# Side-chain substitutions in a minibinder against an L,D-transpeptidase domain

Target, an L,D-TPase catalytic domain-containing protein from unclassified Alphaproteobacteria: MALHVPPTPVNTSKAASSKVDYIVVQKQARLLSLWKDGRVLRTYSVMAMGENPVGHKVYEGDERTPEGQYYIDEKHVSQNFQKFLGISYPNQQDSLLAKRFGVSPGGQVGIHGDRGGMSGFFQRYDRNWTDGCLAIRNKDIEEVYSLVEVGTPILIKP

Starting minibinder, 80 residues: MSKLPRKETMKVLMEFMMEMMGLMSQYDEVEDKIEEIIDEPLGDEELMKEIDRLNKEVDRLSAKLKVVHDAMKEFAKENL

The target site comprised an aromatic patch (Phe121, Phe122, Tyr125), a strand face (Leu31, Arg42 to Ser45), neighbouring Met47, and basic residues including Arg124, Arg127 and Arg137. The binder met it with two helices and their connecting loop.

All structures and binding effects here were computed, not measured. Each design added substitutions to the baseline, the best binder so far.

## The Arg137 region and aromatic patch

With E35G and L65S adopted, the binder was predicted to bind far more loosely. Gly35 lost glutamate's salt bridge to target Arg137 and hydrogen bond to Ser45, while Ser65 still touched target Tyr125. The pose shifted, possibly because glycine destabilized the helix or serine offered too little hydrophobic surface.

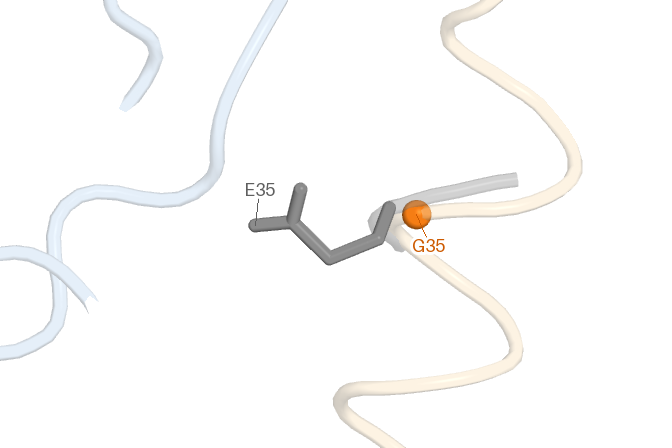
E35G with the old binder overlaid on the new pose and no target residue near enough to draw; close-ups show old side chains gray, new ones orange and target residues blue. The close-ups each come from a single predicted structure, whose polar contacts are dashed; the text goes by what most predictions agree on, which may be fewer bonds.

The sequence containing M24I and E35A bound with roughly unchanged predicted tightness. Ile24 preserved methionine's packing on the target's aromatic patch, while Ala35 only grazed target Arg137. Glutamate's polar contacts therefore seemed dispensable in this setting.

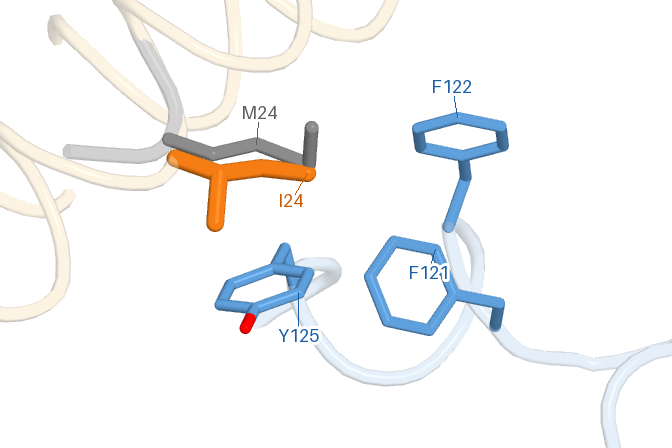
M24I beside target Phe121, Phe122 and Tyr125.

The binder bearing Y27L and D28L engaged the target less tightly than the baseline in the model. Both leucines reached target Phe121, but Asp28's salt bridge to target Arg124 and hydrogen bond to Tyr125 disappeared. Binder Met24 also left target Phe122 and Tyr125, so the added nonpolar contact may have displaced useful packing.

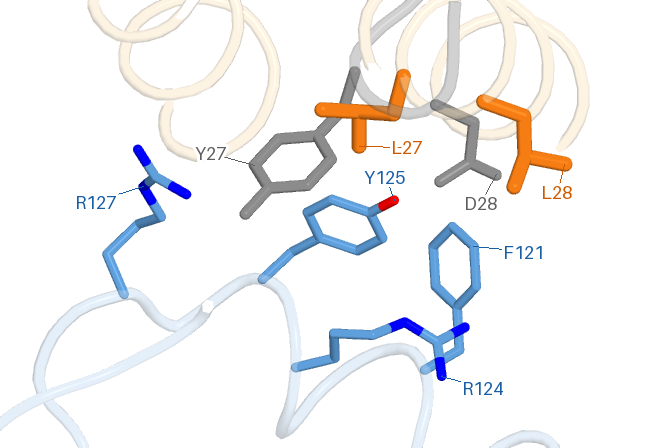
Y27L and D28L with target Phe121, Arg124, Tyr125 and Arg127.

In the presence of Y27F and V58W, computed binding appeared largely unaffected. Phe27 added contact with target Arg127, and Trp58, on the second helix, reached target Met47. Binder Asp28 lost target Tyr125, perhaps offsetting these gains.

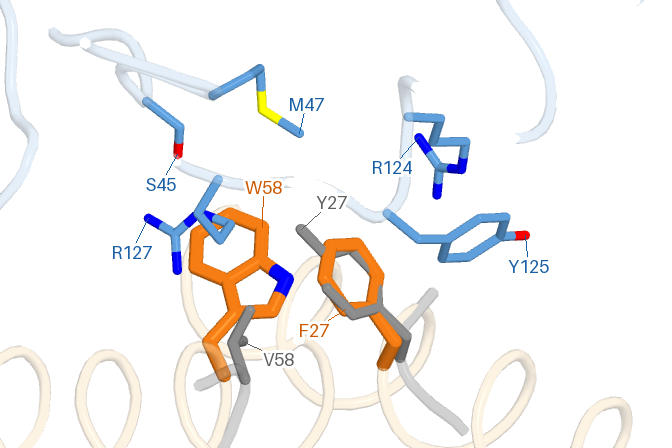
Y27F and V58W with target Met47, Tyr125 and Arg127.

After E31N and E35D, predicted affinity was on a par with the baseline. Asn31 gave up glutamate's salt bridge to target Arg137 and its packing on Met47, whereas Asp35 retained the bonds to target Ser45 and Arg137. Position 31 apparently did not need a charge.

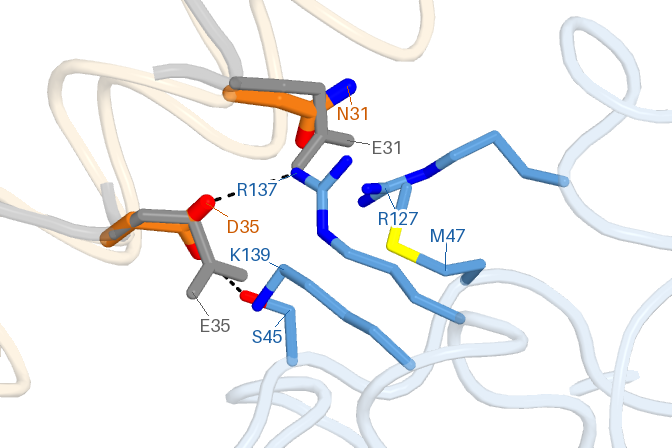
E31N and E35D with target Ser45, Met47 and Arg137.

## The strand face and its flanks

With D39Q and N55E adopted, the modelled binder bound about as before. Gln39 lost the salt bridge to target Arg42. Glu55 traded asparagine's hydrogen bonds to target Ala29 and Arg127 for a salt bridge to Arg127 and packing on Arg30, plausibly an even exchange overall.

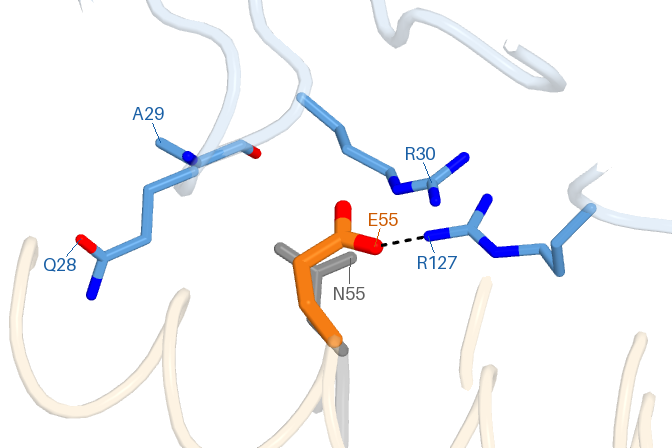
N55E near target Ala29, Arg30 and Arg127.

The sequence containing D28N and M48Q showed essentially unchanged predicted binding. Asn28 kept the hydrogen bond to target Tyr125 but lost the Arg124 salt bridge. Gln48 moved from target Leu31 to Met1, while binder Ile38 picked up Leu31, possibly compensating.

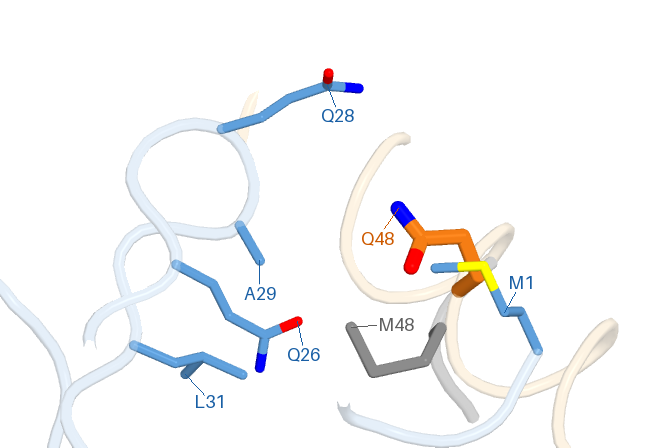
M48Q with target Met1, Gln26 and Leu31.

The binder bearing L42I and M48Q was predicted to engage less tightly than the baseline. In the loop, Ile42 lost leucine's packing on target Thr43, and Gln48 merely brushed target Gln26 and Ala29. Because M48Q had just been tolerated, the loop change was the likelier cause, although it was not tested alone.

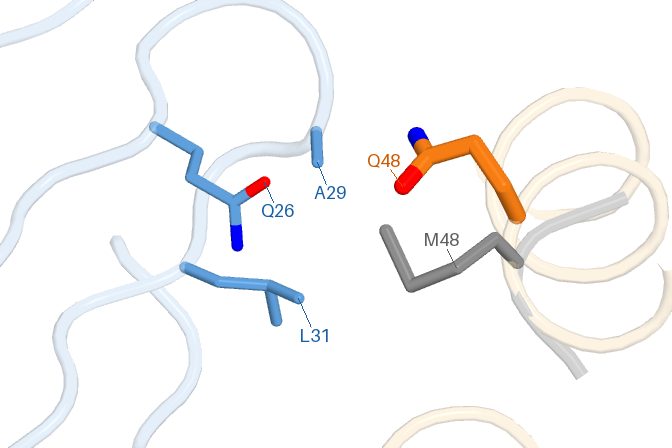
M48Q near target Gln26, Ala29 and Leu31.

## Around Met47 and Arg127

In the presence of E31F and H69R, computed binding appeared enhanced, and this design became the baseline. Phe31 packed on target Ser45, Met47 and Arg137, while binder Asp32 took over the Arg137 salt bridge. An aromatic ring can suit both methionine and the flat face of arginine. Arg69 lost histidine's contact with target Phe122, so the contacts pointed to Phe31, without isolating its effect.

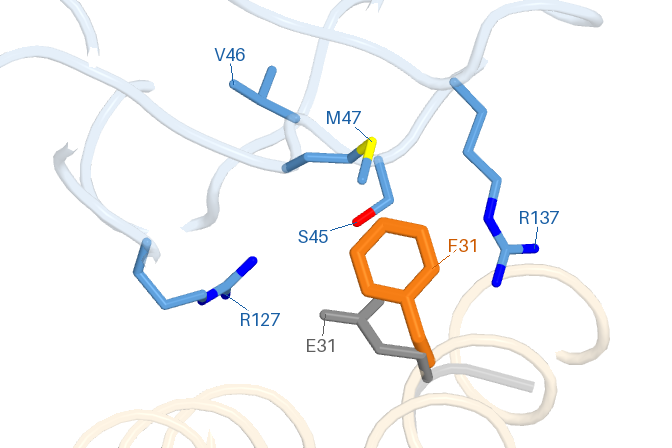
E31F with target Ser45, Met47 and Arg137.

After F31W and E35D, the binder showed a predicted loss in affinity. Trp31 packed on target Arg127 instead of Arg137, and binder Asp32 lost its salt bridge. Asp35 still paired with target Arg137 but missed Lys139, which Glu35 reached in this baseline. The larger ring, the shorter acid or both may have fitted poorly.

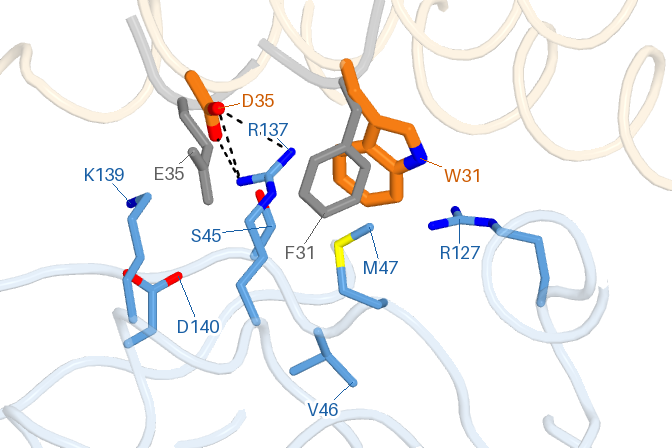
F31W and E35D with target Met47, Arg127, Arg137 and Lys139.

With N55Y and D59Y adopted, the binder was expected to bind far more loosely. Asn55 had hydrogen-bonded to target Ala29 and Arg127, and Asp59 had formed a salt bridge with Arg127. No reliable complex emerged, so crowding of this polar site by the tyrosines remained conjecture.

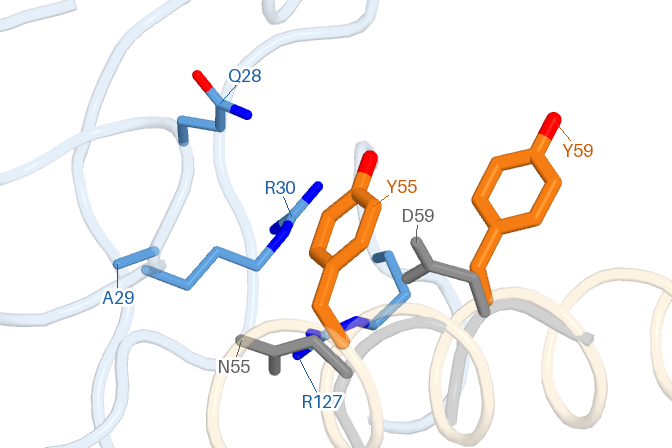
N55Y and D59Y overlaid on the earlier pose, near target Ala29, Arg30 and Arg127.

## The first helix and its neighbours

The sequence containing M24Q and D28N bound more loosely in the model. Gln24 lost target Phe122, and Asn28 no longer bonded to target Tyr125. Since D28N had been tolerated earlier, a polar amide against the aromatic patch was the more plausible liability.

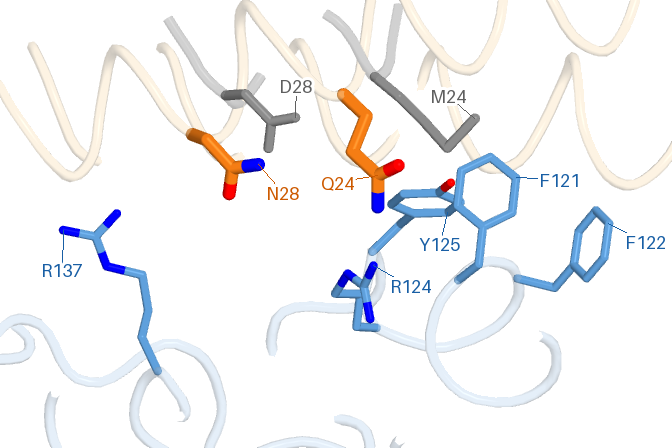
M24Q and D28N with target Phe121, Phe122, Tyr125 and Arg137.

The binder bearing D32E and L65E was predicted to engage less tightly than the baseline. Glu32 kept its charge but lost the salt bridge to target Arg137, suggesting that length mattered. Glu65 lost leucine's packing on target Tyr125, a ring probably better served by a nonpolar neighbour.

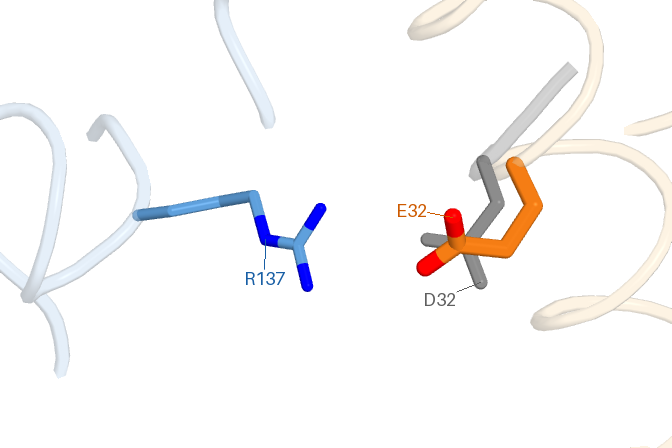
D32E near target Arg137.

In the presence of M24L and Y27L, computed binding appeared diminished. Leu24 lost target Phe122 and Leu27 lost target Arg127, although both still touched Tyr125. Binder Arg69 gained contacts with target Phe122 and Gln123, apparently too little to offset losses there and along the strands.

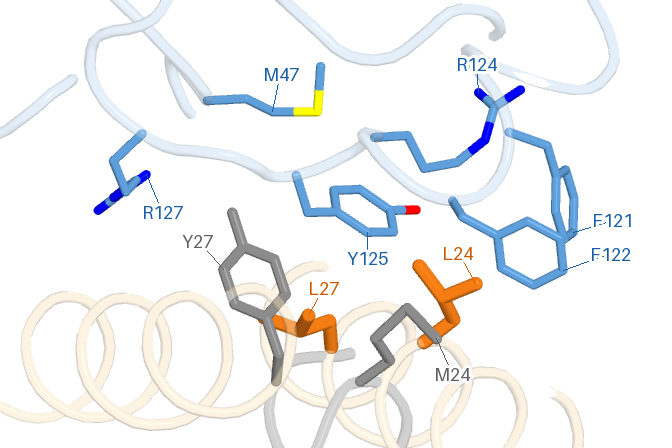
M24L and Y27L with target Phe121, Phe122, Tyr125 and Arg127.

After M24Y and I38G, the binder showed a predicted gain in affinity, and both substitutions entered the baseline. Tyr24 left target Phe122 but packed on Phe121, Arg124 and Tyr125 and hydrogen-bonded to their backbone. Gly38 exchanged isoleucine's strand packing for a backbone hydrogen bond to target Thr43, and binder Met17 and Met20 gained target Phe121. Tyrosine's ring and hydroxyl, or a closer approach allowed by glycine, could have explained the gain.

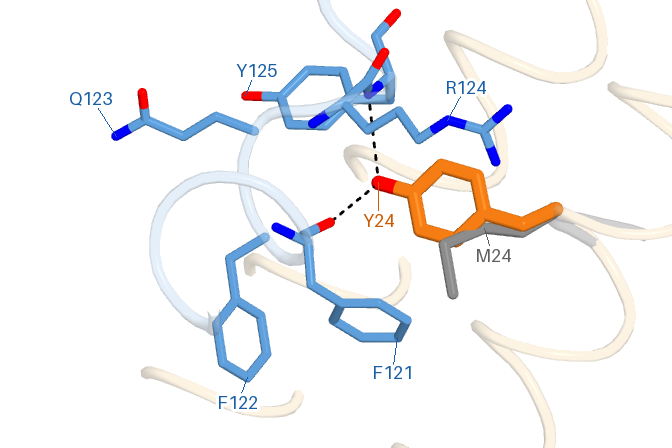
M24Y with target Phe121, Arg124 and Tyr125, the old binder overlaid on the new pose.

With M17K and D32V adopted, the binder was predicted to bind far more loosely. Lys17 lost methionine's packing on target Met118, Phe121 and Phe122, and binder Met20 and Met21 also left the patch. Val32 could not replace the salt bridge to target Arg137. A charge at the hydrophobic patch and the missing acid may both have contributed.

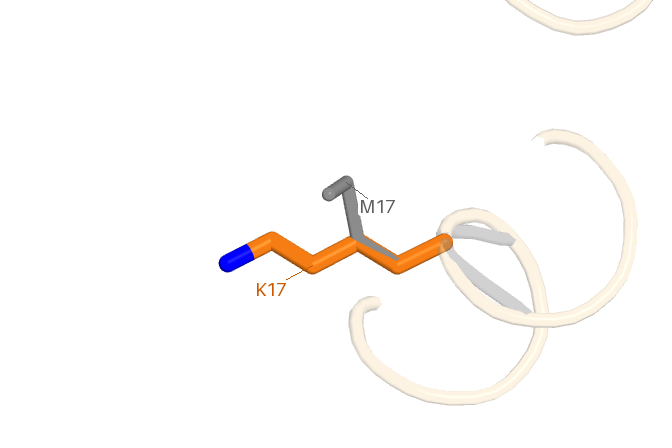
M17K with the old binder overlaid on the new pose and no target residue near enough to draw.

The sequence containing Y27A and V58A bound with about the same predicted tightness. Ala27 replaced a hydrogen bond to the backbone of target Tyr125 with packing, and Ala58 kept only marginal contact with target Arg127. Binder Asp28 and Phe31 gained target Tyr125, perhaps making up the difference.

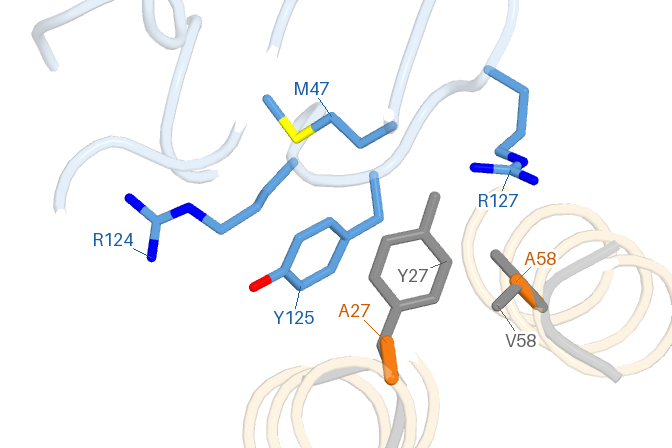
Y27A and V58A with target Met47, Tyr125 and Arg127.

The binder bearing D32Q and E35S engaged the target less tightly than the baseline in the model. Gln32 hydrogen-bonded to target Arg137 and Lys139, and Ser35 to the backbone of target Thr43, but both positions lost their salt bridges. Neutral hydrogen bonds seemed an inadequate replacement when both acids went together.

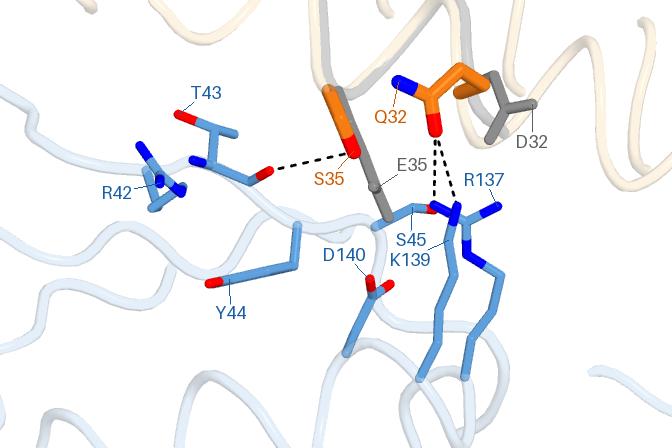
D32Q and E35S with target Thr43, Arg137 and Lys139.

## The complete interface

The best design carried M24Y, E31F, I38G and H69R. It was predicted to bind far more tightly than the starting binder, with a confidently modelled interface in which Arg69 contacted target Phe122 and Tyr125.

Final sequence: MSKLPRKETMKVLMEFMMEMMGLYSQYDEVFDKIEEIGDEPLGDEELMKEIDRLNKEVDRLSAKLKVVRDAMKEFAKENL

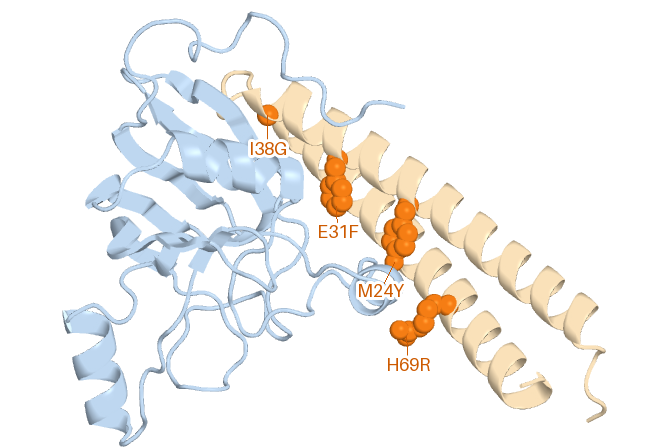
The final complex, with the target pale blue, the binder pale orange and substituted side chains as orange spheres.

Although paired substitutions left individual contributions uncertain, the predictions favored hydrophobic cover for the target's aromatic patch from binder Met17, Met20 and Leu65. They also favored Tyr24, which could both pack and bond to backbone, together with Gly38 against the strand. Phe31 suited the surface at target Met47 and Arg137, with Asp32 and Glu35 answering the nearby positive charges. Modestly sized polar or acidic residues at binder positions 55 and 59 suited target Arg127, while positions 27 and 58 tolerated both aromatics and alanine.

The predictions disfavored designs with lysine at binder position 17, glutamine or leucine at 24, leucine at 27, tryptophan at 31, glycine at 35, isoleucine at 42, polar residues at 65, or tyrosines at both 55 and 59. Every design that replaced Asp32 was also predicted to bind more weakly.